The target is a bacterial Ig-like domain-containing protein from Bacillota.

Target sequence: MNDFEGVSMSVVEESISKTGVTVVIENDSEKEMEYGESYALEKKINGRWYKVPIILKGNHGFEAIAYTVPPSSAVEWKTSWNGLYGTLKNGEYRIVKDVMDFREAGDYDKYNLAAEFEINE

Starting minibinder: MRKVIIKFSADLPNEPGRKRLFEYEINVGKEEEESLDNINDLLEFGLKVVEEKEKKGEIVDVEDLEVILQN

Modelled complex:
Amino acid sequence: MNDFEGVSMSVVEESISKTGVTVVIENDSEKEMEYGESYALEKKINGRWYKVPIILKGNHGFEAIAYTVPPSSAVEWKTSWNGLYGTLKNGEYRIVKDVMDFREAGDYDKYNLAAEFEINE
Amino acid sequence: MRKVIIKFSADLPNEPGRKRLFEYEINVGKEEEESLDNINDLLEFGLKVVEEKEKKGEIVDVEDLEVILQN
């Protein structure tokens, strides 16, 4: 988790809601990084992290689209999870998102970014 | 009808340090499904199942609990 030096993710505090957040992905590395629409949520209960269950009926997936984070840059990415996880309760959460050190088709490494946030409405 | 799947790893009390995988399926009706459409209810349900088994002395050192609401 947070396993690539120079690349980090954080939650825009004023964007926090029970149905979504905006994150900033910062790339202070010399590499171009890629990310997509996929993410997961985890909730902290009694000091431990648990995957937030998906409540959406039927099949679910994320669009197969890729974005880039150029070297020495930052991007914002926004999500609304109400259709996937519903309306979250108050608590401590983290959003987990993959980024890739993409070099060419079939030649990339995948890394995980996590950003913690709290819902206390 | 949906299923709640509860997955975790744990030790048997007489074999500490040897993790085993557990998976339980619980079928839910429409009325129960409506009460379980809240994230806290689903996680709480899974945690209670694990707590009961620990309290009965069936398992120890539970890790990697995941609760899945399946179609």

Every structure and outcome described here was computed, and none comes from a binding experiment.

The first step, L43G+E66V, came out behind the starting design in the prediction. Leu43, on the binder's second helix, had packed against the target's Lys43, Ile45 and Pro53, while Glu66, on its third strand, had formed a salt bridge with target Lys51. The mutations removed a hydrophobic side chain and a charge together, and the variant could not be placed reliably.

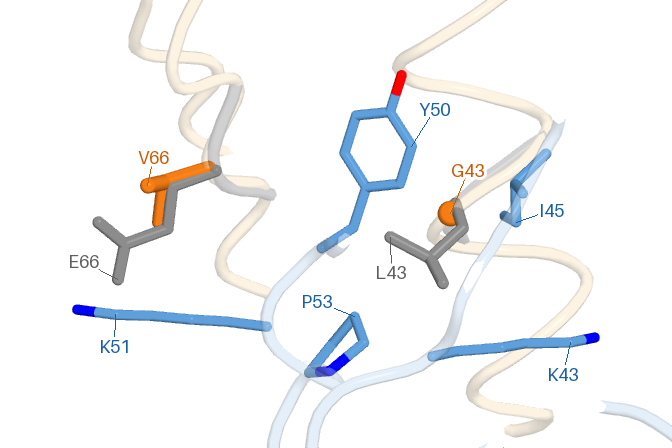
L43G+E66V laid onto the earlier pose, with old side chains gray, new ones orange, and target Lys43, Ile45, Tyr50, Lys51 and Pro53 blue. The close-ups each come from a single predicted structure, whose polar contacts are dashed; the description keeps to bonds found in a majority of the models.

The calculation strongly disfavored L43E+L69I. Binder Leu69, on the third strand, had only grazed the target's Ile54 and Ile55. A charged glutamate facing target Ile45 and Pro53 seems the likelier problem, though no dependable pose emerged to support that reading.

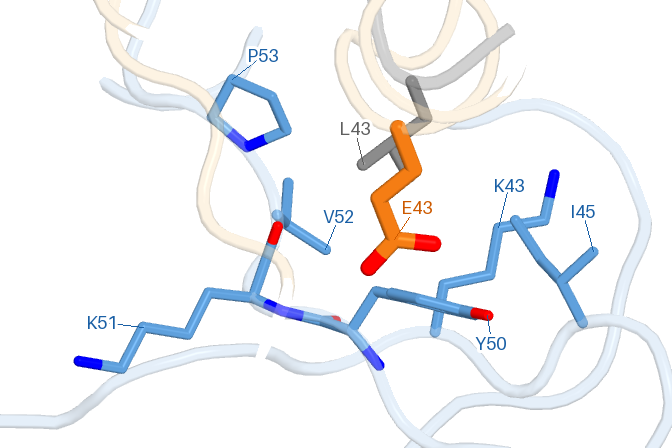
L43E laid onto the earlier pose, near target Lys43, Ile45, Tyr50 and Pro53.

D41N on its own fell behind in the prediction. Asp41, on the binder's second helix, had made no lasting contact with the target, and the variant's pose was uncertain, so the contacts offered no explanation.

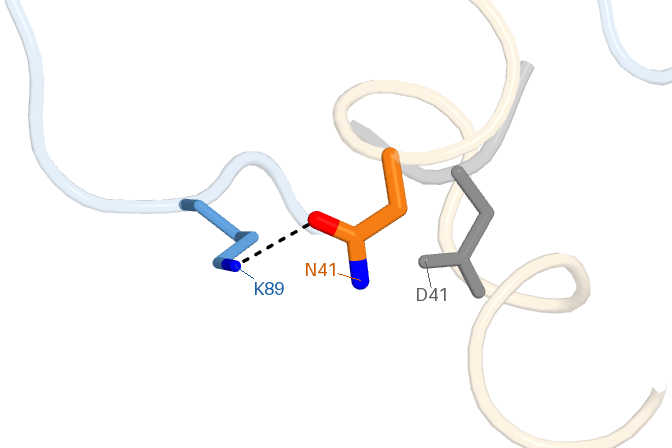
D41N shown with target Lys89.

E33D+V67I finished about level with the starting design. Shortening Glu33, on the binder's first helix, cost its salt bridge to target Lys57. On the third strand, isoleucine rested against target Pro53, which Val67 had scarcely reached. The effects may have cancelled, or both may have been small.

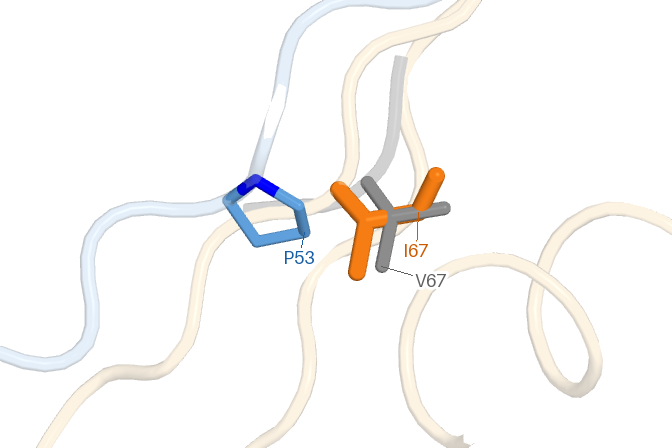
V67I beside target Pro53.

L43F+L69I was disfavored by the calculation and gave no trustworthy pose. Phenylalanine kept binder position 43 hydrophobic, but its ring may have fitted poorly between the target's Ile45 and Pro53. The accompanying mutation could also have contributed. The starting design remained the running best.

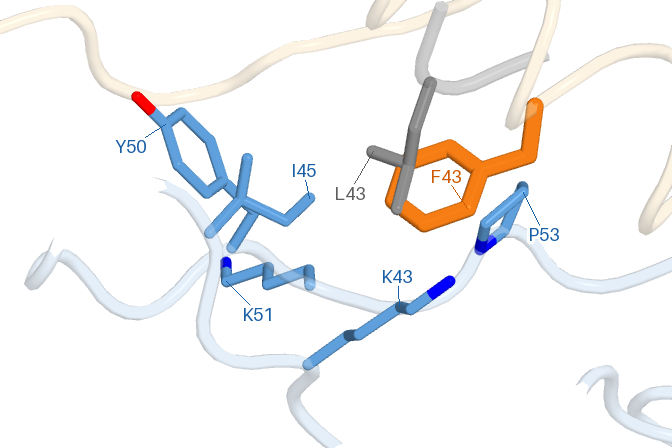
L43F with target Lys43, Ile45, Tyr50, Lys51 and Pro53.

Next came I39P+D41N, which came out ahead in the prediction and became the running best. At the start of the binder's second helix, Ile39 had packed on the target's Val52, Pro53 and Leu88. Proline, often comfortable in a helix's first turn, kept Val52 and Pro53 and exchanged Leu88 for Ile55 and Tyr85. Asn41 hydrogen-bonded to target Lys89.

Nearby, binder Asn40 traded its hydrogen bond with target Lys43 for one with the Lys89 backbone, and binder Leu43 reached target Tyr50. Binder Arg2 and Glu66 lost some packing. Since D41N alone had been disfavored, the gain presumably came from proline or from the combination.

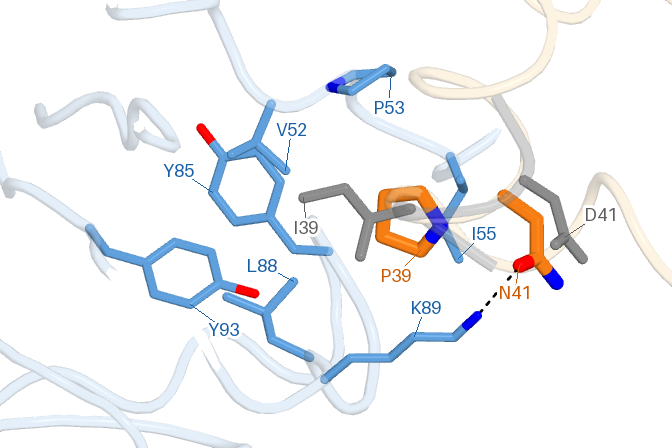
I39P+D41N with target Val52, Pro53, Ile55, Tyr85, Leu88 and Lys89.

The calculation favored L47V, and it too was carried forward. Midway along the binder's second helix, valine packed on the target's Ile45 and Tyr50 just as leucine had. One turn further on, binder Glu51 gained hydrogen bonds to target Asn46 and Tyr50, while the backbone of binder Val62 lost its bond to target Arg48. The shorter side chain may have let the helix settle closer without giving up hydrophobic contact.

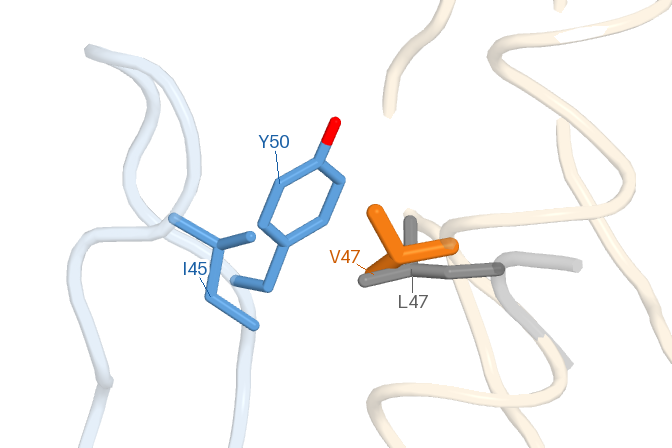
L47V against target Ile45 and Tyr50.

L21Y+D37E+N40V came out far ahead in the prediction and took over as the running best. Binder position 21, on the second strand, had no persistent target contact before or after, and position 37, on the first helix, still only brushed target Ile55. Asn40 had hydrogen-bonded to the target's Tyr93 and Lys89 backbone, whereas valine packed against target Lys43 and Lys89. Lysine has a long hydrocarbon stem that can suit a nonpolar neighbor.

Binder Leu43 also gained target Val52, and binder Glu44 formed a salt bridge with target Lys89. The contacts point toward N40V, but it was not tested alone.

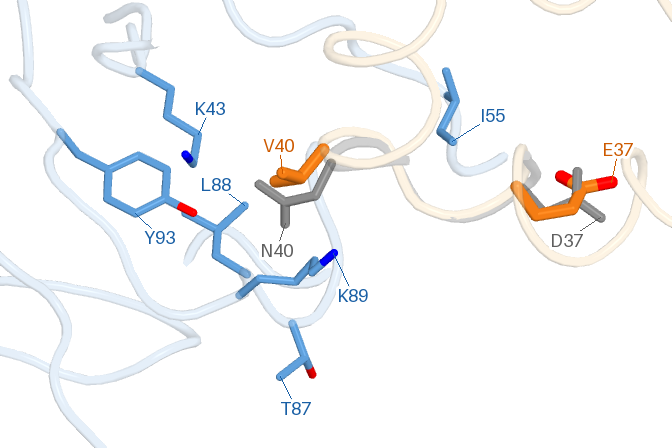
N40V and D37E with target Lys43, Ile55, Lys89 and Tyr93.

With N38W+V47M, the design dropped far behind the running best. Tryptophan, in the loop before the binder's second helix, packed on target Thr87, which Asn38 had only skimmed. Met47 kept target Ile45 and Tyr50. Despite some new contacts nearby, binder Leu43 lost target Val52, and binder Glu51 and Glu54 lost their bonds to target Tyr50 and Arg48, respectively. Either larger side chain could have nudged the helix out of place.

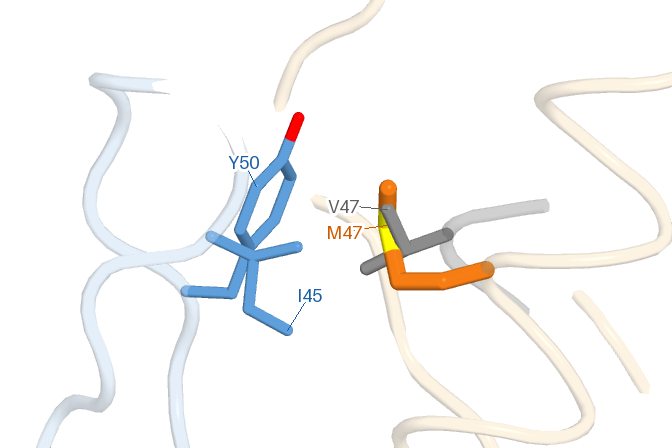
V47M against target Ile45 and Tyr50.

P39V+V40K was also heavily disfavored. Val39 kept proline's partners and added target Val52, and Lys40 still lay against target Lys43 and Lys89. However, binder Asn41 and Glu44 both lost their bonds to that Lys89, and binder Leu43 slipped off target Val52. Placing a positive charge beside these lysines plausibly disturbed the polar contacts, though the loss of proline may have mattered too.

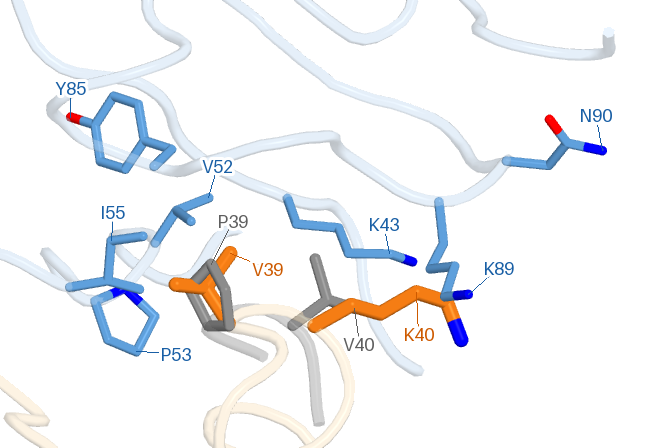
P39V+V40K with target Lys43, Val52, Pro53, Ile55, Tyr85 and Lys89.

The prediction put E54F+L65K well behind. Late in the binder's second helix, Phe54 packed on target Arg48 in place of glutamate's salt bridge. In the following loop, Lys65 kept leucine's contact with target Tyr50 and added a hydrogen bond to the target's Trp49 backbone. Binder Glu51 took up a salt bridge with Arg48, so the contacts did not readily explain so large a drop. Both mutations did make the binder less negative opposite a basic surface.

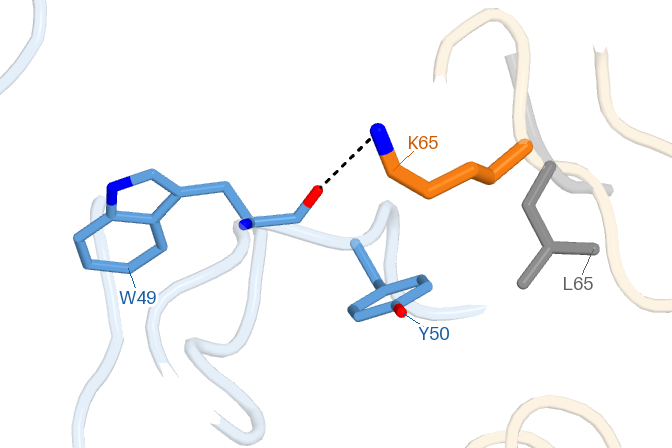
L65K beside target Trp49 and Tyr50.

P39G made little difference to the calculation and was not kept. Glycine gave up proline's packing on target Pro53, Ile55 and Tyr85, but formed a backbone-to-backbone hydrogen bond with Tyr85. Binder Asn38 bonded to the target's Thr87 backbone, and binder Val40 reached target Leu88. A closer approach of the main chain may have made up for the missing ring.

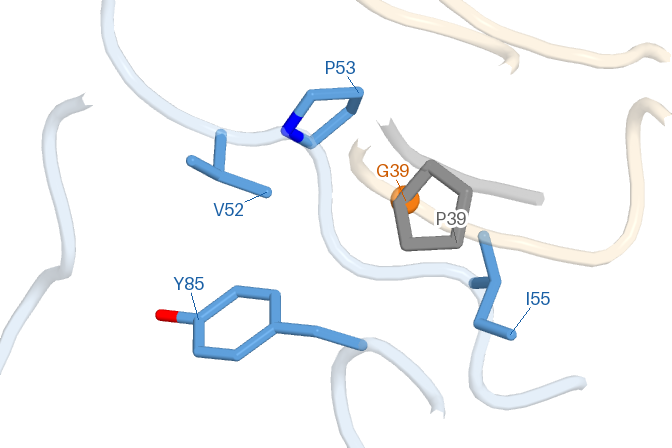
P39G with target Val52, Pro53, Ile55 and Tyr85.

E44N+E54R+V67E came out far behind, with no reliable pose. The mutations removed the glutamates that had paired with target Lys89 and Arg48, and put an arginine opposite the latter. They also placed a charge where binder Val67 had lightly touched target Pro53. Repulsion from Arg48 is a reasonable suspect, but the effects could not be separated.

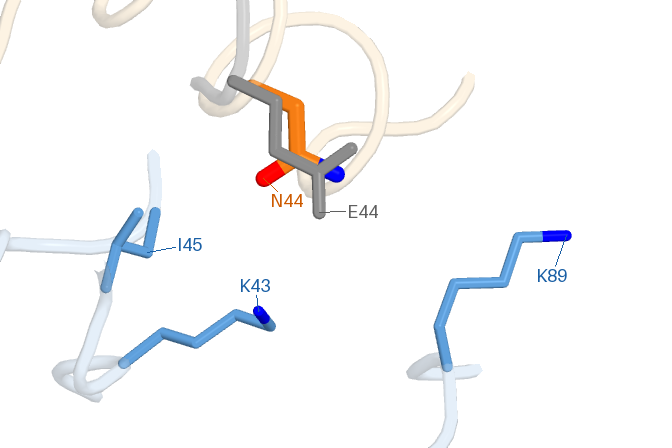
E44N with target Lys43, Ile45 and Lys89.

The calculation disfavored E54P. The salt bridge from binder Glu54 to target Arg48 disappeared, and proline made no stable contact in return. This single mutation suggested that the charge pair was useful, although proline this far into a helix can also distort the backbone.

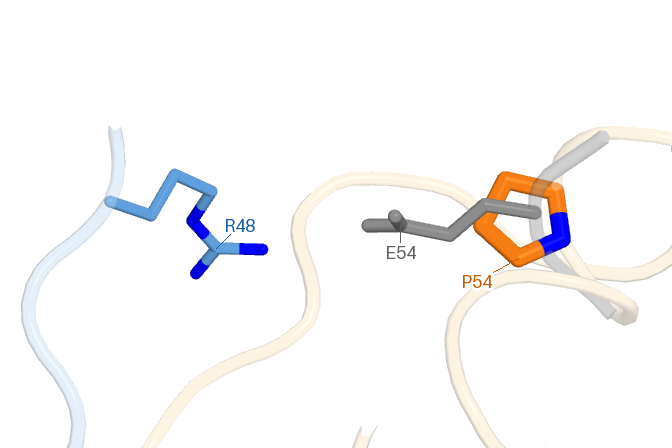
E54P near target Arg48.

N38D+V40R+E54I trailed the running best by a wide margin and could not be positioned with confidence. Binder Asn38 had been only marginally in touch with target Thr87 and Lys89. The other mutations looked more disruptive: arginine brought positive charge to valine's place beside target Lys43 and Lys89, and isoleucine could not form a salt bridge with target Arg48.

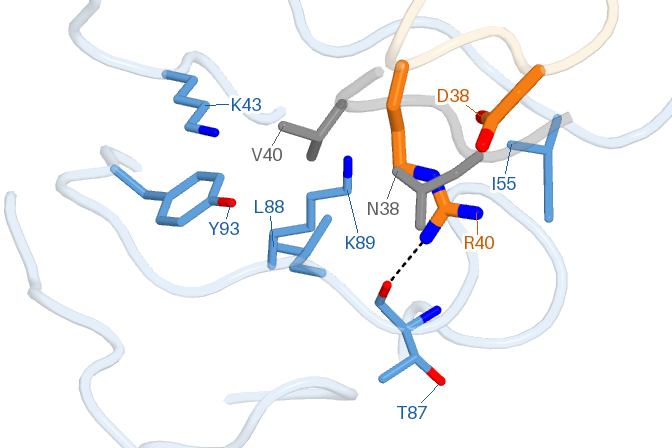
V40R and N38D with target Lys43, Thr87, Leu88, Lys89 and Tyr93.

E44V left the prediction essentially unchanged, so the running best stood. Binder Glu44 lost its salt bridge to target Lys89, and valine made only glancing contact with target Ile45. That charge pair was apparently dispensable, perhaps because water competes well for exposed charges.

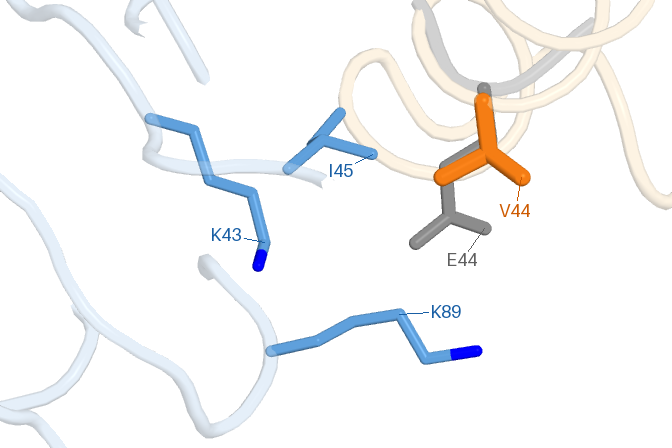
E44V with target Lys43, Ile45 and Lys89.

L43F+L65K was strongly disfavored by the calculation. The binder adopted a different pose, in which Phe43 retained only target Ile45 from leucine's patch of Ile45, Tyr50, Val52 and Pro53. Binder Lys65 left target Tyr50 and hydrogen-bonded through its backbone to target Asn46. The ring may have been too bulky for the original fit, though L65K had also appeared in an earlier disfavored pair.

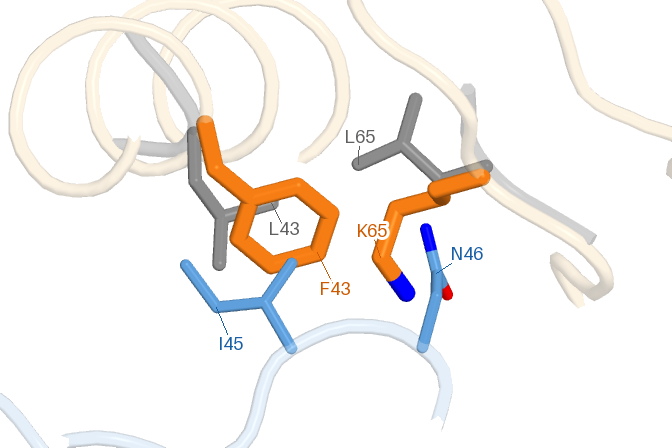
L43F+L65K with target Ile45 and Asn46, the old binder laid onto the new pose.

L42Y came out behind in the prediction. On the binder's second helix, tyrosine packed on target Pro53 as leucine had, and binder Asn38 and Glu44 even gained contacts. The contacts did not account for the decline, but the larger, more polar ring may have suited this spot less well.

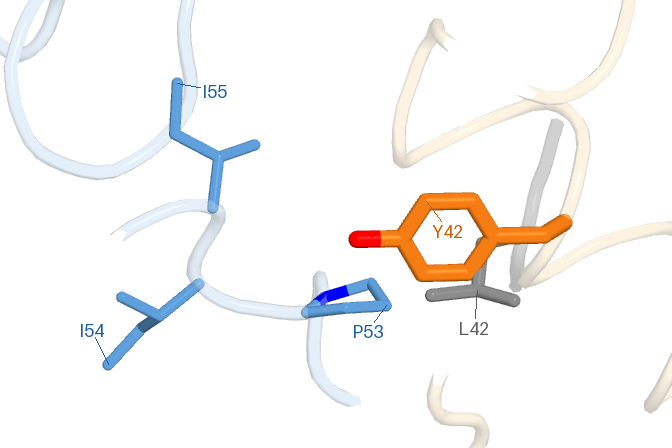
L42Y with target Pro53, Ile54 and Ile55.

N38T+L43A+E44M fell far behind and yielded no convincing pose. Binder Asn38 had contributed little direct contact, and Glu44 had already proved replaceable by valine. Suspicion therefore rests mainly on alanine at binder position 43, which is probably too short to span the target's Ile45, Tyr50, Val52 and Pro53.

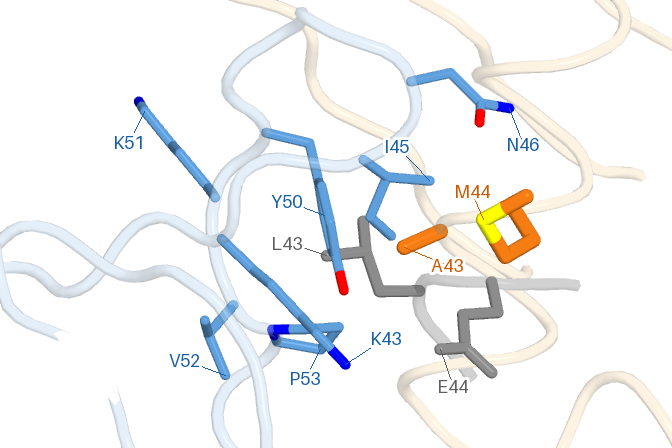
L43A and E44M with target Lys43, Ile45, Tyr50, Val52 and Pro53.

The best design overall carried L21Y+D37E+I39P+N40V+D41N+L47V. It came out far ahead of the starting design in the prediction, with a confidently modelled interface.

Final minibinder: MRKVIIKFSADLPNEPGRKRYFEYEINVGKEEEESLENPVNLLEFGVKVVEEKEKKGEIVDVEDLEVILQN

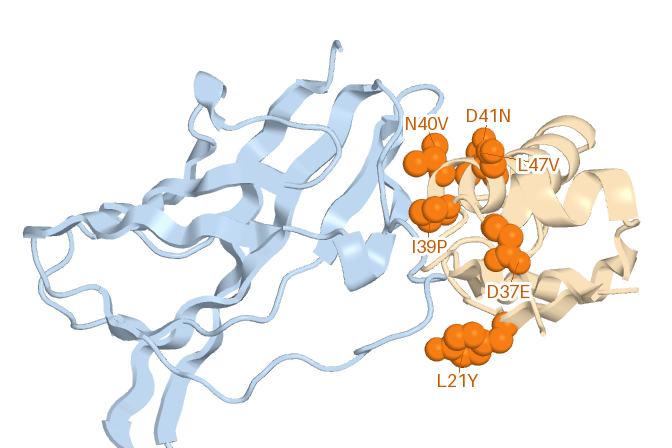
The whole final complex, with the target pale blue, the binder pale orange and the side chains that differ from the start as orange spheres.

For this target, the predictions favor a helix that lays modestly sized hydrophobic side chains across the target's Ile45, Tyr50, Val52 and Pro53. Binder Leu43 sat at the center, and every variant replacing it fell behind, though each carried other mutations. Beside it, valine was preferred to leucine at binder position 47, and leucine to tyrosine at 42. Binder Leu65 added packing on target Tyr50. At the start of the helix, proline and glycine served about equally at position 39, near target Tyr85, and the best design set Val40 against the target's Lys43 and Lys89.

Around that core, the calculation favors polar or acidic partners: binder Glu54 for target Arg48, Glu51 for target Asn46 and Tyr50, and Asn41 for target Lys89, this last introduced successfully only alongside Pro39. Binder position 44 did not need its charge. The predictions argue against shrinking, enlarging or charging binder position 43, against bulky replacements at 42 or 47, against giving up Glu54, and against positive charge at 40, 54 or 65, with the caution that most of these changes were tested only in combination.